# Designing a minibinder against a Sphingomonas hemerythrin domain-containing protein

The target was a hemerythrin domain-containing protein from Sphingomonas, shown here as what may be a single domain: MDMLTQRLLDIFDGHHRRATAIMTAQRALLAPGSAPDPAAQARHRWELLRVLVEFQIFKHRDIFDPVIRQGDARMAARARVLKAECAELGAEVRAFVAGWSDGSVDRDWDRFRTATLALIAKVERGLAGQRQVLATMVAPPARSPVANGPIR

The starting binder had 67 residues: MTRKEIRRRLREAFKKGKEDALDFILEAMSEAAKDGKGPDKQMAFLMEVQNYALNGEYEKLMKAIDA

Folding the sequences together gives this model.
């Protein structure tokens, strides 16, 4: 594997581990039978948002935008699609935060718990397939570069 | 950091370019996260303008700053 590609994937894995750790901790605070703890939820919510934004900035700045500028037409088109999907997930996270920012967590804990677990599951599903896709996007041509170049 | 100060510094960073705006947004989010008490509305605002900056939607970014 190319050393530059390996460096980008190592950085991705660091972001992924941080996001996973926060989401695991937040699930634990929302486990069945857990008492409501709005202060702990606020701390985890803020940390999750920060970690997800850092992750999104890394993906856009270091993967999508370079591929869009310097990749072949097919890879650039794929990077644009993935960039848009990443931005849409970010908008969903923002809408979730805005929707629960008025103190309704205290009045409707069960709805908040269910909605938060659903959001976390959605984020985890989005992240689970993402490493493999991005690895193909940043990897050099396969080990048979002469045979692996499609006609453009 | 107050809402007024965030908007002022974001406008100044944006004058210098996209990367300066993103760096300031991340700094502001990190400050709010360390406190553990950052208002959800401020964090939602920061996520919104970060998305606009990442996607080059600069007219929307300026409208959000001025709102």
């Amino acid at each position: 594997m190319d050393m530059l590609t390996q460096r980008l994937l190592d950085i991705f894995d660091g972001h992924h581990r941080r996001a996973t750790a926060i989401m695991t901790a937040q699930r634990a605070l929302l486990a069945p039978g857990s008492a409501p703890d709005p202060a702990a939820q606020a701390r985890h919510r803020w940390e999750l948002l920060r970690v997800l934004v850092e992750f999104q900035i890394f993906k856009h700045r270091d993967i999508f935008d370079p591929v869009i500028r310097q990749g072949d037409a097919r890879m650039a088109a794929r990077a644009r699609v993935l960039k848009a999907e990443c931005a849409e997930l970010g908008a969903e996270v923002r809408a979730f935060v805005a929707g629960w920012s008025d103190g309704s967590v205290d009045r409707d804990w069960d709805r908040f718990r269910t909605a938060t677990l659903a959001l976390i599951a959605k984020v985890e599903r989005g992240l689970a397939g993402q490493r493999q896709v991005l690895a193909t996007m940043v990897a050099p041509p396969a080990r048979s570069p002469v045979a692996n170049g499609p006609i453009r | 950091m107050t809402r007024k100060e965030i908007r002022r510094r974001l406008r100044e960073a944006f004058k210098k370019g996209k990367e300066d705006a993103l760096d300031f947004i991340l700094e502001a989010m990190s400050e709010a996260a360390k406190d553990g008490k950052g208002p959800d509305k401020q964090m939602a605002f920061l996520m919104e303008v970060q998305n606009y900056a990442l996607n080059g939607e600069y007219e929307k970014l300026m409208k959000a700053i001025d709102a």

The site was a largely helical surface, where the target's Trp46, Leu49, Val53, Ile57 and Val97 offered nonpolar packing among charged residues such as Arg45, Arg50, Arg61 and Arg94. The binder faced it with helices 2 and 3. All structures and outcomes here are computer predictions, with binding judged by a model's score for the interface and never measured.

## 1. S30A, D40E, A44G

The binder's Ser30, on helix 2, grazed the target's Arg50 and Glu54. On helix 3, Asp40 formed a salt bridge with target Arg45 and packed against Trp46 and Ser101, while Ala44 lay loosely by Arg94 and Val97.

The calculation strongly disfavored the variant and found no reliable pose. Glycine may have weakened helix 3, or glutamate may have overreached its partner. The starting design remained the running best.

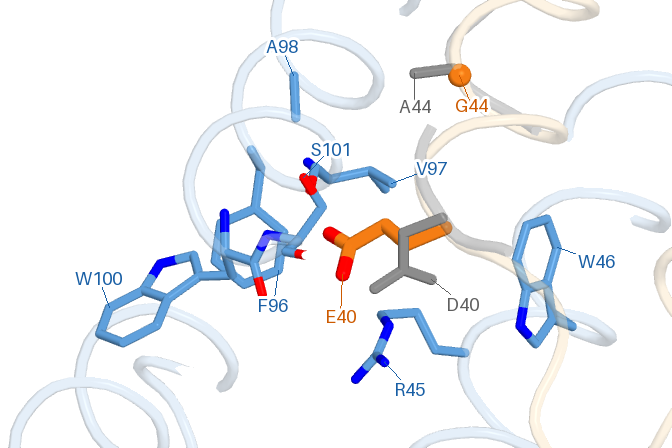
D40E and A44G laid onto the earlier pose near Arg45, Trp46 and Val97, with old side chains gray, new ones orange and target residues blue. The close-ups each come from a single predicted structure, whose polar contacts are dashed; the text goes by what most predictions agree on, which may be fewer bonds.

## 2. P39A, A44V

Both edits lay on binder helix 3, where Pro39 brushed the target's Trp46 and Ala44 only just reached Arg94 and Val97.

Predicted binding improved greatly, and this became the running best. Ala39 packed against target Trp46, and Val44 against Val97 and Ala98. Binder Ser30 gained a hydrogen bond to target Arg50, although Lys18 and Asp23 lost their salt bridges to the target. Fuller nonpolar packing probably helped, but neither edit was tested alone.

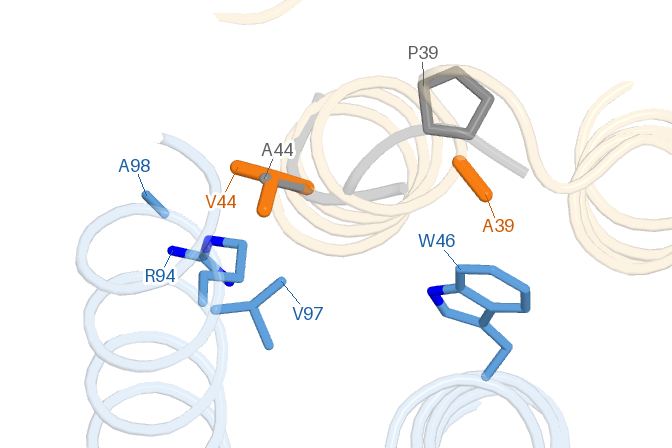
A44V and P39A beside target Trp46, Arg94, Val97 and Ala98.

## 3. A39E, D40N, E48D

On binder helix 3, Ala39 rested on the target's Trp46. Asp40 paired with Arg45, hydrogen-bonded to Trp46 and packed against Val97 and Ser101, while Glu48 skimmed Arg94.

The variant was far inferior by the score. Glu39 hardly reached the tryptophan, and neutral Asn40 gave up the salt bridge, bonding instead to target Trp100 and Asp102. Binder Asp48 gained a salt bridge to target Arg94, apparently too little compensation.

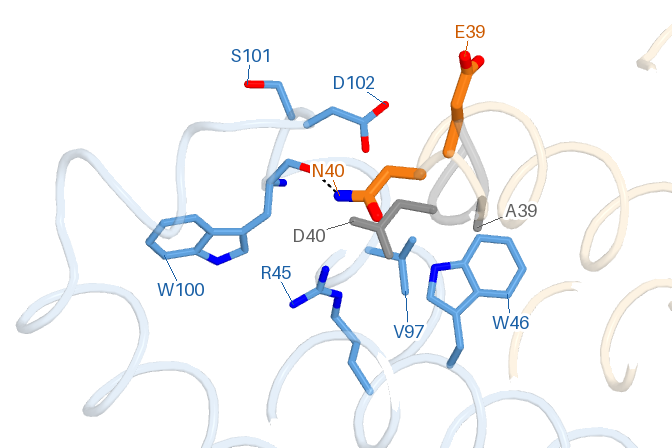
D40N and A39E near target Arg45, Trp46, Trp100 and Asp102.

## 4. A33W, E48Q, Q50D

The binder's Ala33, on helix 2, packed against target Trp46. On helix 3, Glu48 lightly touched target Arg94 and Gln50 lay against Val53.

These edits were predicted to impair binding severely, and the binder adopted a different pose. Its Trp33 lay on target Leu49, Arg50 and Val53, its Asp50 paired with Arg94, and its Gln48 made no lasting contact. The bulky indole may not have fitted where alanine had sat.

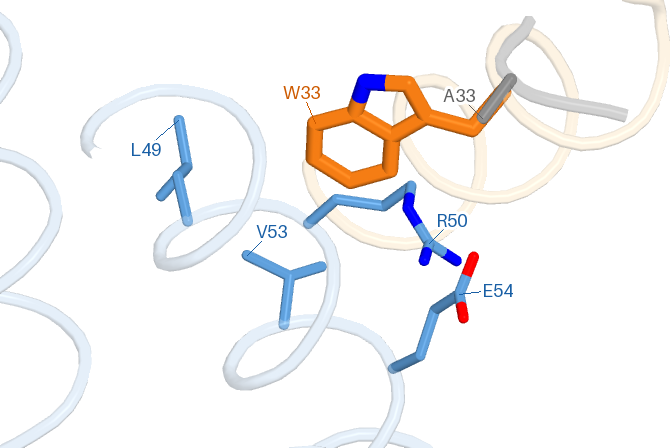
A33W near target Leu49, Arg50 and Val53, with the old binder laid onto the new pose.

## 5. A39R, N51I

Binder Ala39 sat against the target's Trp46, and Asn51, further along helix 3, grazed Ala87 and Arg94.

Predicted binding was greatly reduced. Neither Arg39 nor Ile51 made more than glancing contact. Binder Lys18 and Asp23 recovered their salt bridges, but Asp40 lost its bridge to target Arg45. As with glutamate earlier, a long charged side chain at position 39 seemed a poor substitute for alanine's close fit.

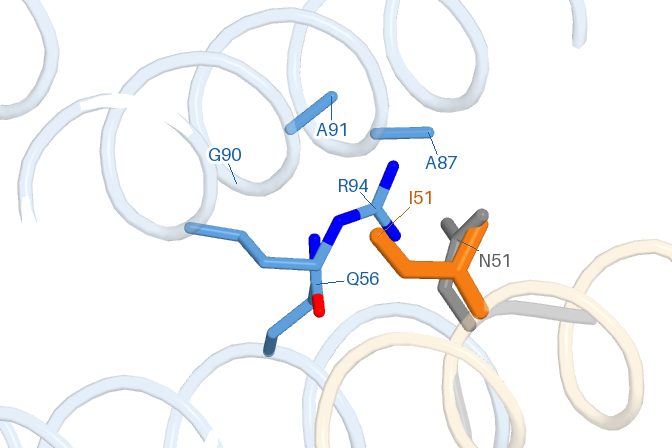
N51I beside target Gln56, Ala87, Gly90 and Arg94.

## 6. E19Q, A33G

On binder helix 2, Glu19 formed a salt bridge with the target's Arg61, and Ala33 contacted Trp46.

The calculation disfavored the pair. Gln19 kept only a hydrogen bond to the arginine, and Gly33 scarcely touched the tryptophan. Losing either the charge or the methyl group could account for the decline.

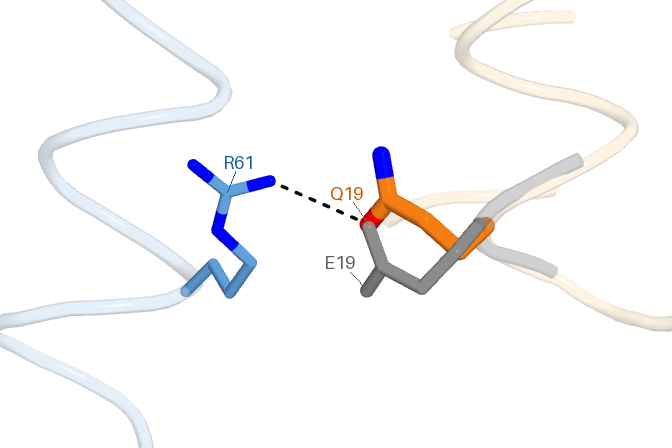
E19Q next to target Arg61.

## 7. L26M, D40E

Binder Leu26, on helix 2, nestled among the target's Arg50, Val53, Glu54 and Ile57. Asp40 held its salt bridge to target Arg45 and hydrogen bond to Trp46.

By the score, this variant was much inferior. Met26 no longer packed on target Arg50. Glu40 kept the salt bridge but not the hydrogen bond, and binder Ala39 and Val44 lost packing on target Trp46 and Val97, respectively. Even these conservative edits apparently disturbed a close fit.

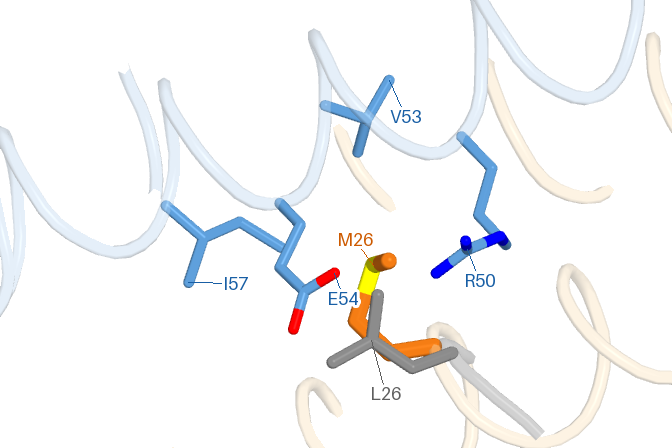
L26M among target Arg50, Val53, Glu54 and Ile57.

## 8. K4E, N51Q, D66N

The binder's Lys4 (helix 1) and Asp66 (helix 4) had no persistent contact with the target. Asn51, on helix 3, just reached target Ala87 and Arg94.

The calculation favored this variant, which became the running best. Gln51 hydrogen-bonded to the target's Gly90 backbone and to Arg94, and also packed against that arginine, as did binder Glu48. Glutamine's longer reach, with a polar tip that isoleucine lacked, is the likeliest explanation. Glu4 and Asn66 stayed off the interface, though indirect effects cannot be excluded.

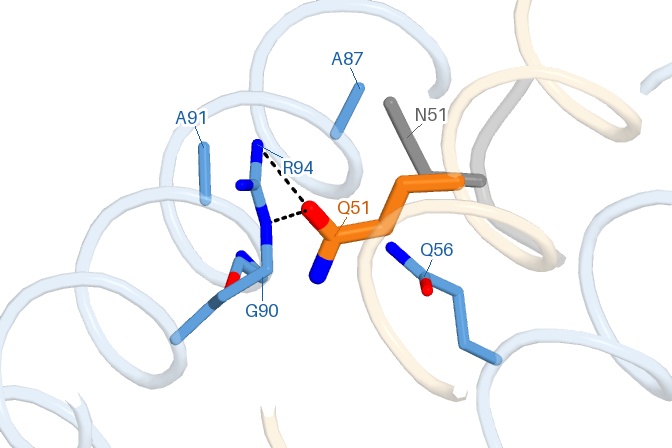
N51Q beside target Gly90 and Arg94.

## 9. L26F, M43L, L54P

Binder Leu26 occupied the patch around target Val53 and Ile57. On helix 3, Met43 packed against target Trp46 and Leu49, and Leu54 against Gln56, Ile57 and His60.

Predicted binding fell sharply, with no dependable pose. Proline may have distorted helix 3, and the other edits reshaped side chains that were already well packed.

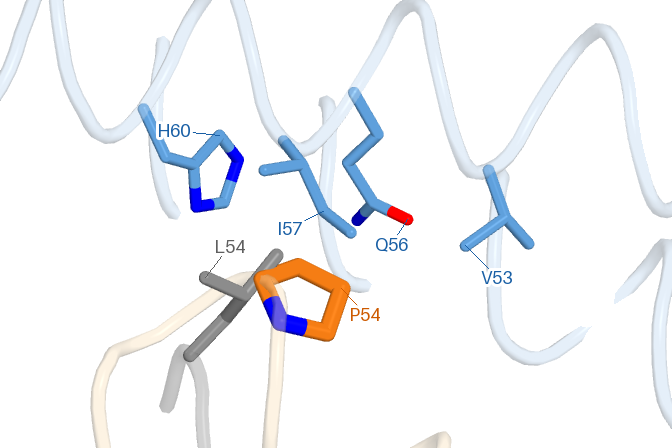
L54P near target Gln56, Ile57 and His60.

## 10. S30D, Q50S

Binder Ser30 hydrogen-bonded to the target's Arg50. Binder Gln50 packed against target Val53 and Ile57 and hydrogen-bonded to Gln56.

Predicted binding was essentially unchanged, and the edits were not kept. Asp30 formed a salt bridge with the arginine, while the shorter Ser50 retained only a light touch on the valine. A gain and a loss may have cancelled, or both edits may have mattered little.

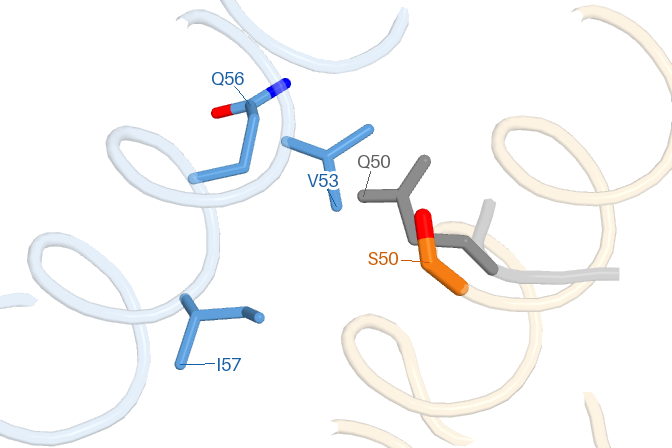
Q50S near target Val53, Gln56 and Ile57.

## 11. L26E, D40L, K41I

Binder Leu26 covered target Val53 and Ile57, Asp40 paired with Arg45, and the neighboring Lys41 brushed target Ser101.

The variant was heavily disfavored by the calculation, which could not place it with confidence. Putting a charge on a nonpolar patch while removing one from a salt bridge probably mismatched both sites.

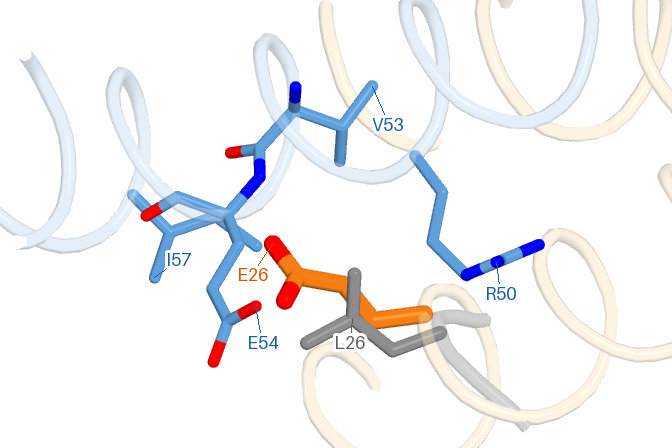
L26E laid onto the earlier pose, near target Arg50, Val53, Glu54 and Ile57.

## 12. M43V, M47Q, L54I

These edits ran along binder helix 3. Met43 contacted the target's Trp46 and Leu49; Met47 lay on Leu49, Val53 and Arg94; and Leu54 met Gln56, Ile57 and His60.

Together they were predicted to impair binding greatly, and no convincing pose emerged. Valine and isoleucine branch close to the backbone and suit helices less well, while glutamine is more polar than methionine. Any of them might have spoiled the packing.

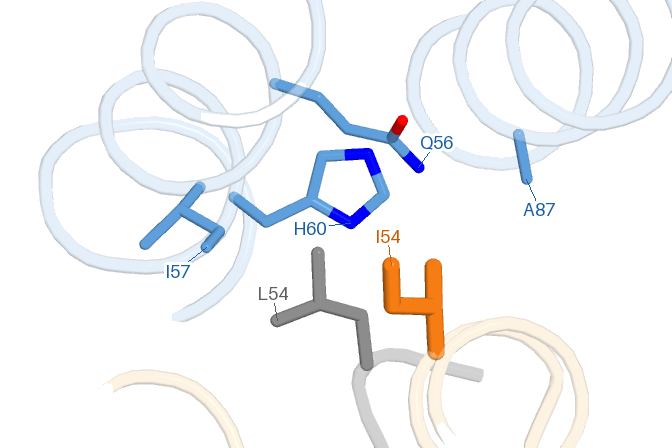
L54I beside target Gln56, Ile57 and His60.

## 13. E19D, G36Q

Binder Glu19 paired with the target's Arg61, and Gly36, in the loop between helices 2 and 3, grazed Trp46.

The variant was about level by the score and was not carried forward. Asp19 preserved the salt bridge, suggesting that charge mattered more than length here. Gln36 packed on the tryptophan without evident benefit.

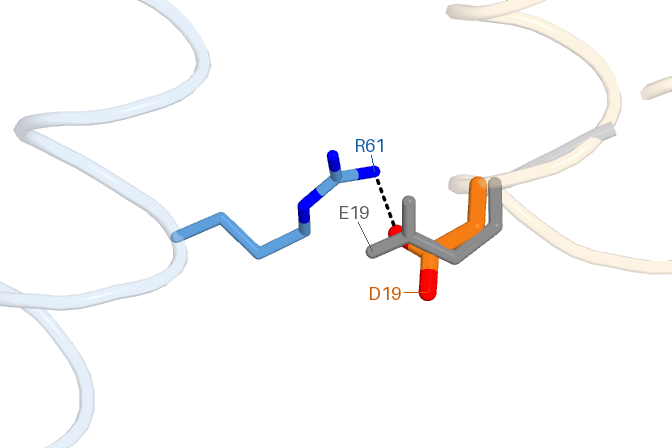
E19D next to target Arg61.

## 14. L22A, M29Q, D40Y

On binder helix 2, Leu22 packed against the target's Ile57, and Met29 against Leu49, Arg50 and Val53. On helix 3, Asp40 bonded to target Arg45 and Trp46.

The calculation strongly disfavored this combination and left its pose uncertain. The first two edits reduced the nonpolar surface of helix 2, and tyrosine could not supply aspartate's charge, so several causes are plausible.

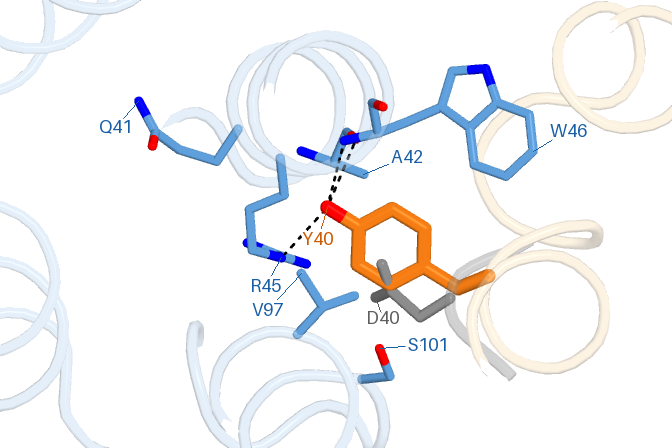
D40Y near target Arg45, Trp46, Val97 and Ser101.

## 15. M29G, S30D, D40Y

Binder Met29 rested on target Leu49, Arg50 and Val53, Ser30 hydrogen-bonded to Arg50, and Asp40 paired with Arg45.

Predicted binding dropped steeply, without a trustworthy pose. Since S30D had been tolerated in trial 10, the likelier causes were the loss of methionine's packing and the bulky, uncharged tyrosine.

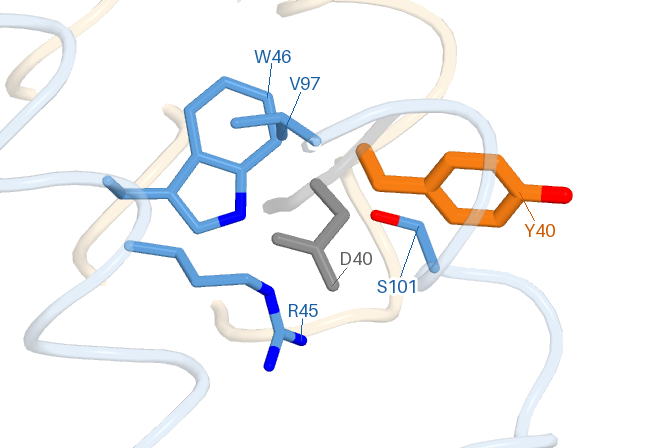
D40Y among target Arg45, Trp46, Val97 and Ser101.

## 16. L26Y, S30E

Binder Leu26 packed against the target's Arg50, Val53, Glu54 and Ile57. One helical turn along, Ser30 hydrogen-bonded to that same arginine.

The pair was far inferior by the score, and the pose shifted. Tyr26 now met target His60 and Arg61, while Glu30 paired with Arg61 and binder Glu19 lost its salt bridge there. The ring may have been too large for leucine's place, pushing helix 2 along the target.

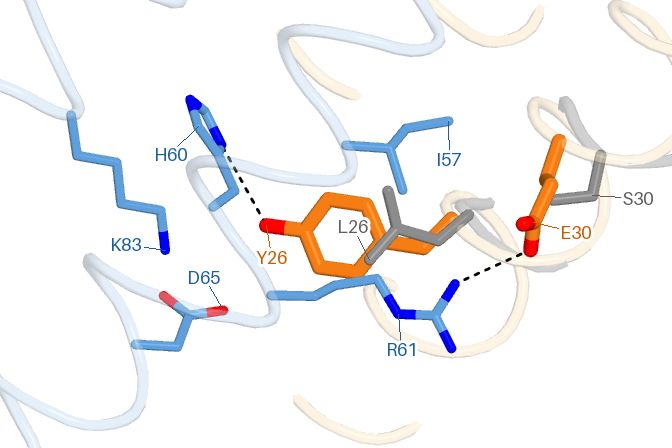
L26Y and S30E near target Ile57, His60 and Arg61, with the old binder laid onto the new pose.

## 17. L26F, L54F

Binder Leu26 and Leu54 both touched the target's Ile57, the former also reaching Val53 and the latter Gln56 and His60.

These edits were predicted to impair binding severely, and the model settled on no clear pose. Both kept the side chain hydrophobic, so size or shape was probably the difficulty.

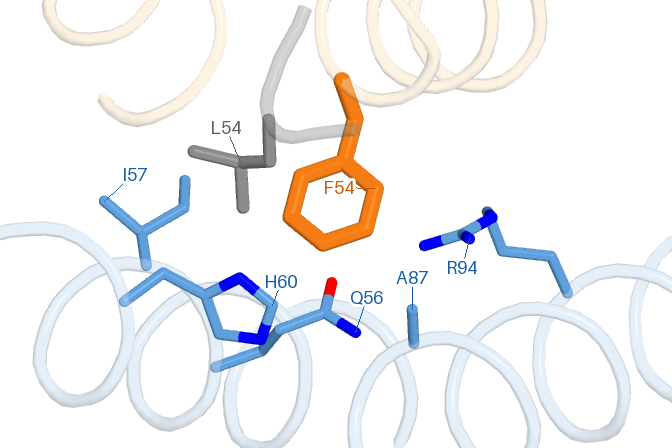
L54F near target Gln56, Ile57 and His60.

## The final design and what the target wants

The best design overall came from trial 8 and carried K4E, P39A, A44V, N51Q and D66N. It was far superior to the start by the score, with a confidently predicted interface.

Its sequence was: MTREEIRRRLREAFKKGKEDALDFILEAMSEAAKDGKGADKQMVFLMEVQQYALNGEYEKLMKAINA

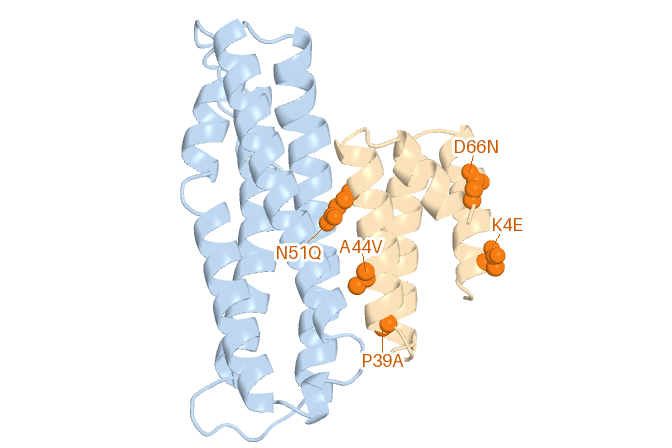
The final complex, with the target pale blue, the binder pale orange and side chains that differ from the start as orange spheres.

The predictions favor a nonpolar center, with binder Leu22, Leu26, Met29, Met43, Met47 and Leu54 covering the target's Trp46, Leu49, Val53 and Ile57. They also favor alanines at binder positions 33 and 39 against target Trp46, and valine at 44 against Val97 and Ala98.

Around that center, they favor polar partners for the target's arginines: binder Asp40 for Arg45, glutamate or aspartate at 19 for Arg61, serine or possibly aspartate at 30 for Arg50, and Gln51 for Arg94 and the Gly90 backbone.

They argue against aromatic or charged residues at binder position 26, replacing Asp40 or Leu54, trading the methionines for smaller or polar residues, and putting long or bulky side chains at 33 or 39. Extra salt bridges did not make up for disturbed packing. Because every trial combined edits, these preferences remain inferences about individual positions.